Designing a minibinder against HisH

The target was the bacterial imidazole glycerol phosphate synthase subunit HisH.

Target sequence: MAATTTTSARRSTRGSRARYARRSNSIRARAGRSRRPRASSVAEALALIDYGAGNLHSVYNALMAAGAHHVTVTAEPGIVRGAQRIVLPGVGSYKACMEGLSAPDGLIEALEERVLDDGVPFLGICVGMQLLATRGVEHGITEGLDWIPGEVKPIERTDPAIKVPHMGWNDVLQARHHDGSELIEEGEAYFLHSYHFQPDDGHHVAAMTDHGGGLVAAVARDNMLGVQFHPEKSQGYGLALLERFLDWKPS

Starting binder: MIEEIKKEAKEMFEENKEAYEDREDQLSMLWYLVNALFSVNGLPYTDEEADEMAEELLEELYR

All structures and changes in binding described here were predicted by computation, and none was measured.

1. The first mutant combined E8Y and D25N. Binder E8, in helix 1, had no stable target contact, while D25, in helix 2, hydrogen-bonded to target N55 and formed a salt bridge with K233. The pair was predicted to be damaging, so the starting binder remained the parent sequence, meaning the best design so far. The mutant could not be placed reliably on the target. Losing the charge that paired with K233 was a plausible cause, though E8Y may have contributed.

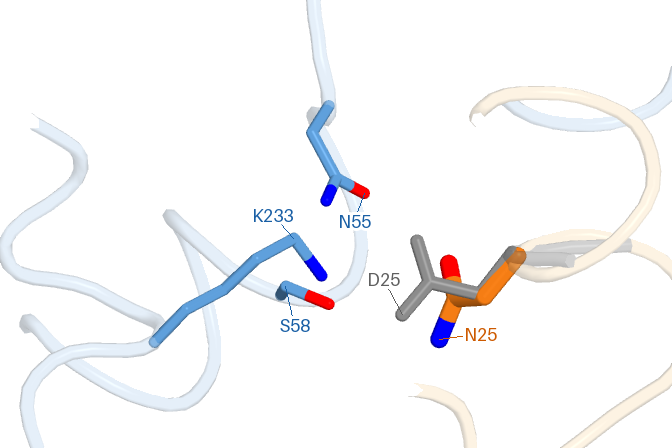
D25N overlaid on the parent's pose, with the old side chain gray, the new one orange and target N55, S58 and K233 blue. Dashes in these pictures mark polar contacts in a single prediction; the description keeps to bonds found in a majority of the models.

2. N16S shortened a helix 1 residue that lay against target M167 and hydrogen-bonded to Y190. This change was predicted to be damaging and was dropped. No dependable binding geometry emerged, perhaps because serine was too short to reach that patch.

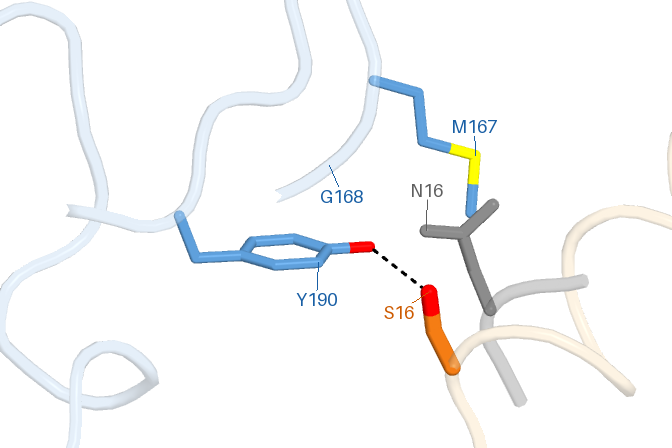
N16S beside target M167, G168 and Y190.

3. N35R replaced a helix 2 asparagine that had no consistent partner on the target. It was predicted to be advantageous and entered the parent sequence. The binder shifted, but the arginine found no lasting contact either, so the contacts did not explain the gain.

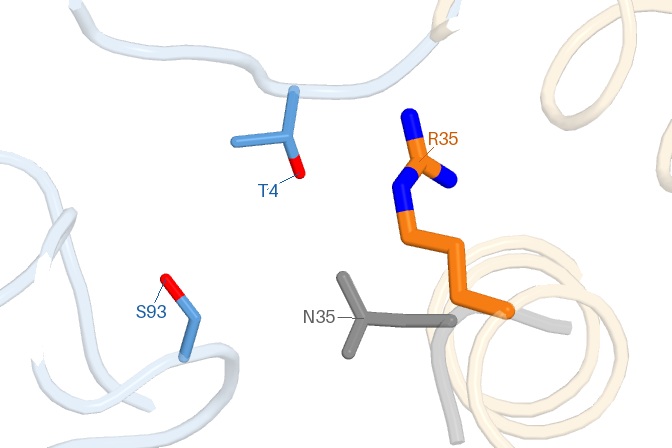
N35R with target T4 and S93.

4. Binder S39, in helix 2, only grazed target H139 before the change S39M. Methionine was predicted to be damaging, and serine stayed. The new side chain rested on target Y195 and the binder moved, suggesting that the extra bulk disturbed the overall fit.

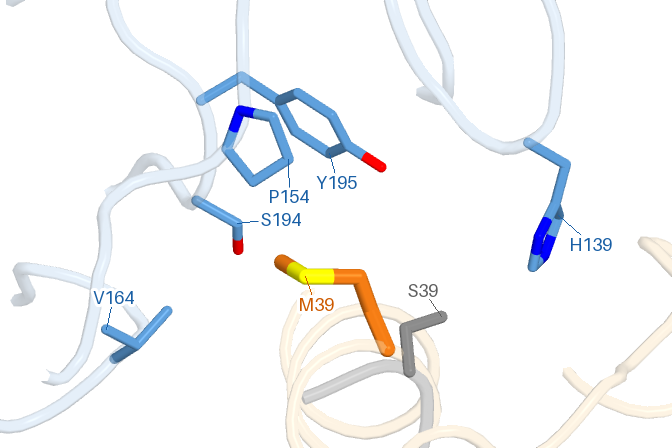
S39M among target H139, V164, S194 and Y195.

5. Y20L came with D51H. Binder Y20, in the loop after helix 1, hydrogen-bonded to target Y190 and lay against both Y190 and K233, whereas D51, in helix 3, had no regular contact. The mutant was predicted to be damaging and was set aside. Leucine kept the packing without the hydrogen bond, and H51 remained unengaged. The binder shifted and gained contacts elsewhere, but its M12 left target P165 and its N16 left Y190. A poorer fit around Y190 was the likelier cause, although the changes were not separated.

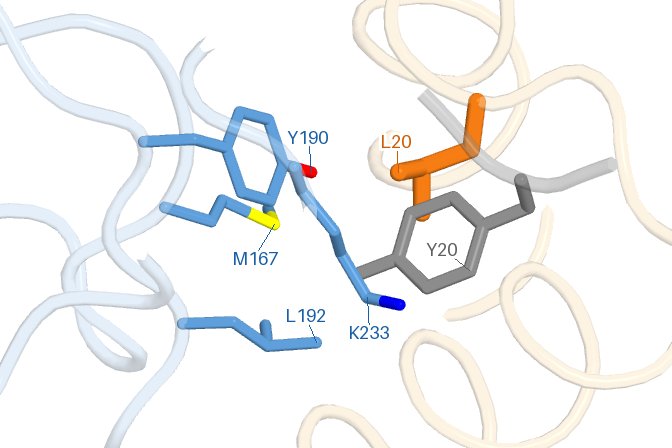
Y20L near target M167, Y190, L192 and K233.

6. L33A trimmed a helix 2 leucine that sat on target P165 and M167. The trimming was predicted to be damaging, so leucine was retained. In the altered pose alanine only brushed those residues, probably leaving their hydrophobic surface poorly covered.

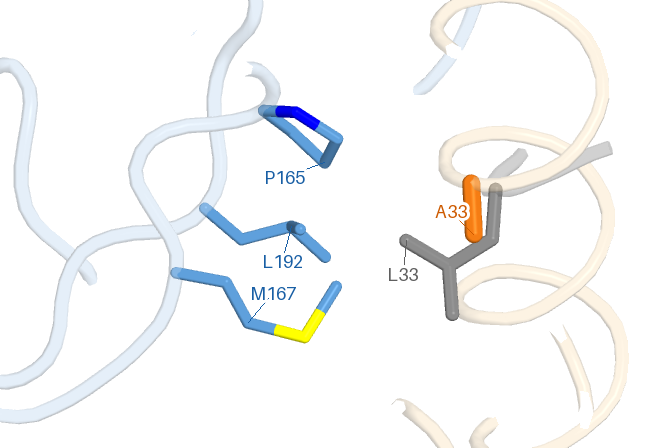
L33A facing target P165, M167 and L192.

7. L33Y and A36F put aromatic rings on neighbouring turns of helix 2, where L33 had touched target P165 and M167 and A36 had touched P165. Together they were predicted to be severely damaging, and neither was kept. No credible pose was found. The rings probably crowded a closely fitting face of the helix, though either could have been responsible.

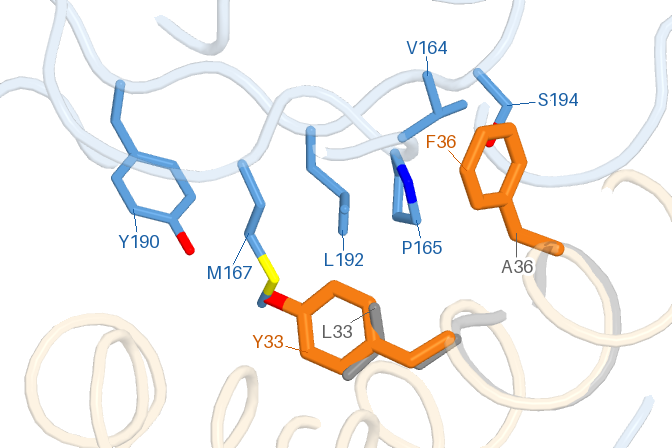
L33Y and A36F overlaid on the parent's pose, with target V164, P165, M167 and L192.

8. E24D shortened an acidic helix 2 residue with no persistent target contact. It was predicted to be tolerated, with essentially no effect, and the parent sequence kept E24. Aspartate also lacked a partner and preserved the charge, which probably explained the neutral result.

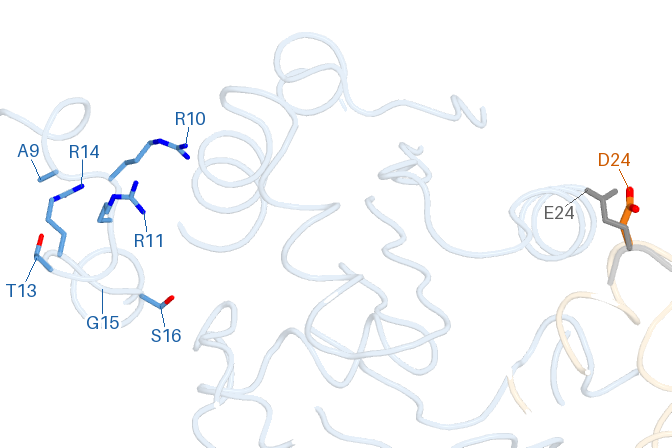
E24D with target R10, R11, T13 and R14.

9. In helix 1, M12F replaced a methionine that nestled against target P165 and M167. Phenylalanine was predicted to be highly damaging and was rejected. It kept those contacts and added target K163, but the binder moved and its Y32 lost a hydrogen bond to the backbone of target S194. A rigid ring may have forced a displacement that flexible methionine avoided.

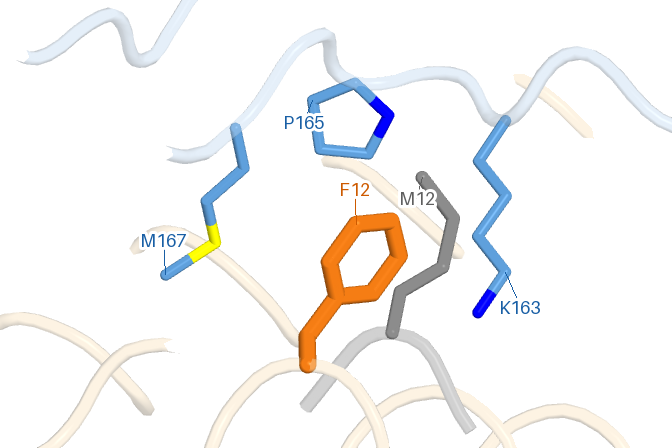
M12F against target K163, P165 and M167.

10. E24K and Y32R introduced positive charges into helix 2. Binder E24 had no steady partner, but Y32 touched target G92, P165, L192 and H193 and hydrogen-bonded to the backbone and side chain of S194. This mutant was predicted to be severely damaging and went no further. Its placement was uncertain. Arginine may have been poorly suited to the site around S194, though the charge reversal at binder position 24 could also have mattered.

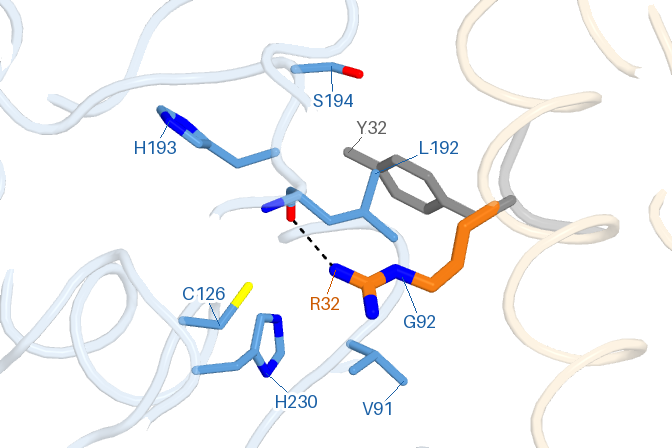
Y32R among target V91, G92, L192, H193 and S194.

11. A19P altered the helix 1 alanine that leaned on target Y190, and E24Q neutralized the unengaged helix 2 glutamate. The combination was predicted to be very damaging, leaving the parent sequence unchanged. Proline reached target Y190 and K233, while Q24 stayed free. As the binder shifted, the side chains of its N16 and Y20 lost their hydrogen bonds to Y190, although the N16 backbone gained one. Proline, which lacks a backbone NH, may have distorted the end of the helix.

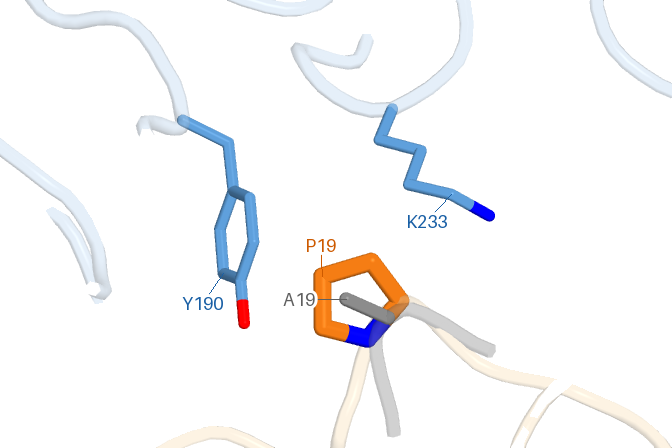
A19P beside target Y190 and K233.

12. V40L lengthened a helix 2 side chain in contact with target R157 and V164. It was predicted to be damaging and was not adopted. Leucine touched only V164, and in the shifted complex binder Y32 lost contact with target G92. The more compact valine apparently fitted this spot better.

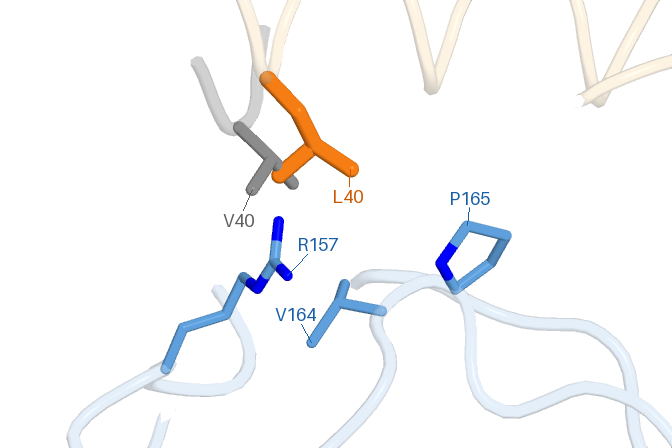
V40L near target R157, V164 and P165.

13. N16H and Y20F changed binder residues that both touched and hydrogen-bonded to target Y190, with N16 also meeting M167 and Y20 meeting K233. The pair was predicted to be strongly damaging and was discarded. Histidine kept only M167, while phenylalanine lay against target Y190, L192 and K233 with no hydroxyl to offer. The binder moved, and among other rearrangements its Y32 traded a hydrogen bond to the backbone of target S194 for one to that of G92. As with Y20L, the missing hydroxyl was a reasonable suspect, but its effect was not isolated.

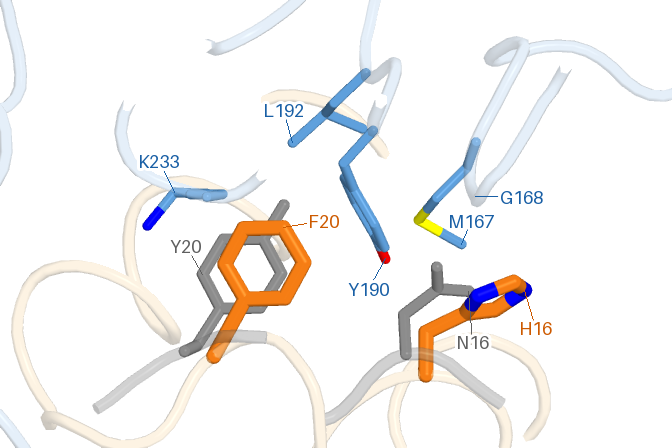
N16H and Y20F with target M167, Y190, L192 and K233.

14. Y20I, made alone, replaced the same loop tyrosine that engaged target Y190 and K233. Isoleucine was predicted to be severely damaging, so tyrosine stayed. The mutant had no trustworthy pose. Taken with the leucine and phenylalanine mutants, this suggested that hydrophobic bulk could not substitute for a ring bearing a hydroxyl.

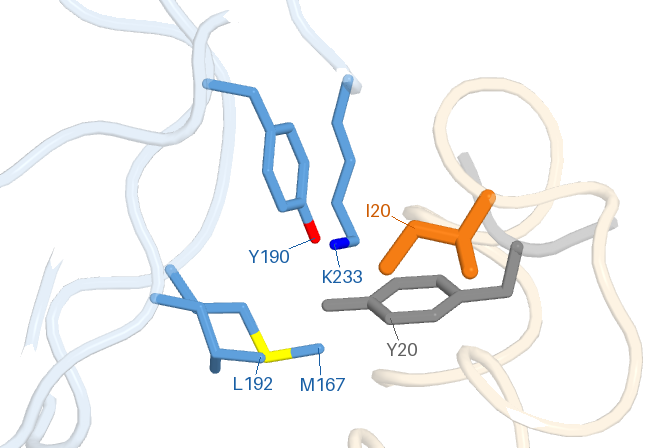
Y20I beside target M167, Y190, L192 and K233.

15. Y32E put an acid in place of the helix 2 tyrosine that contacted target G92, P165, L192 and H193 and hydrogen-bonded to S194. The change was predicted to be advantageous and joined N35R in the parent sequence. Glutamate retained L192, H193 and the hydrogen bonding to S194. The binder resettled, bringing its Y20 and M29 onto target L192 and its W31 onto S93, while its N16 stopped packing against Y190. A smaller hydrogen-bond acceptor may have satisfied S194 while letting its neighbours approach.

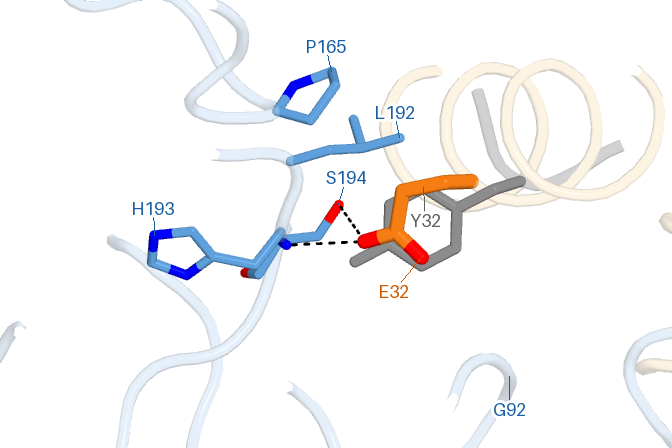
Y32E among target G92, P165, L192, H193 and S194.

16. N16H returned, this time with W31F. Binder N16 had touched target M167 and hydrogen-bonded to Y190, and W31, in helix 2, had covered target G92 and S93. The mutant was predicted to be advantageous, and both changes were carried forward. In the adjusted pose H16 touched M167 and F31 touched G92, so no new contact accounted for the gain. Histidine was evidently acceptable in this background, which retained Y20, but neither change could be credited alone.

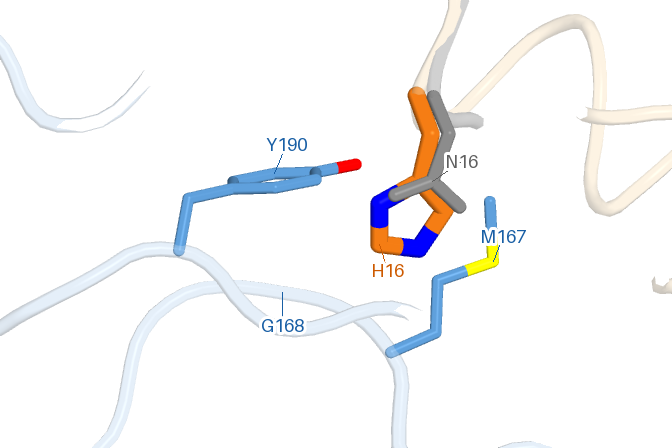
N16H next to target M167, G168 and Y190.

17. A19V enlarged the helix 1 alanine that met target Y190 and, through its backbone, hydrogen-bonded to K233. It was paired with S28D, at a helix 2 serine that skimmed target V91. These changes were predicted to be advantageous, and both were kept. Valine pressed against Y190 and K233, while aspartate contacted target G54 and V91 and hydrogen-bonded to the N55 backbone. Binder M12 regained target P165 and M167, and binder Y20 left L192. Binder E32 gained V91 but lost H193 and its bond to the S194 backbone. Fuller packing by valine, the new polar anchor or both could have helped.

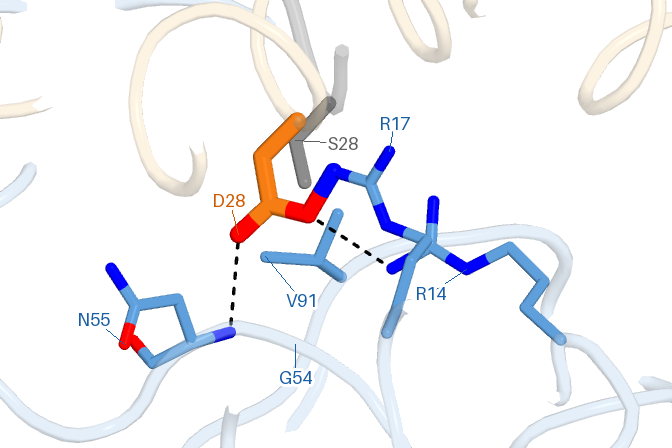
S28D with target G54, N55 and V91.

The best design overall carried N16H, A19V, S28D, W31F, Y32E and N35R. Together these were predicted to be highly advantageous relative to the starting binder, and the interface was modelled with confidence.

Final binder: MIEEIKKEAKEMFEEHKEVYEDREDQLDMLFELVRALFSVNGLPYTDEEADEMAEELLEELYR

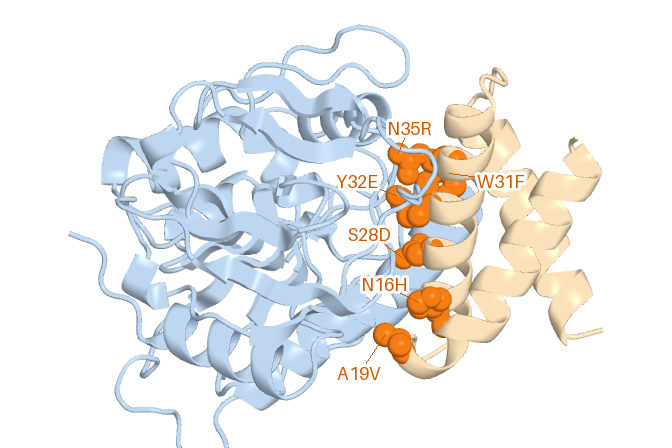
The final complex, with the target pale blue, the binder pale orange and the side chains that differ from the start shown as orange spheres.

The predictions favored moderately sized hydrophobic side chains over target V164, P165, M167 and L192, supplied by binder M12, M29, L33 and V40, with a small alanine at position 36. Around target Y190 and K233 they favored a hydrogen-bonding tyrosine at binder position 20, accompanied by V19 and by H16, which also hydrogen-bonded to Y190 in the final model.

Along helix 2, the predictions favored acids with polar partners. In the final model binder D25 paired with target K233 and bonded to N55 and S58, while D28 and E32 bonded to the target backbone at N55 and G92, respectively. Binder F31 laid its ring on G92, and R35 by then formed a salt bridge with target E138.

The predictions argued against replacing binder Y20, shrinking L33, or introducing the larger F12, M39 or L40. On the less direct evidence of paired changes, they also disfavored aromatics at 33 and 36, proline at 19, arginine at 32 and a neutral residue at 25.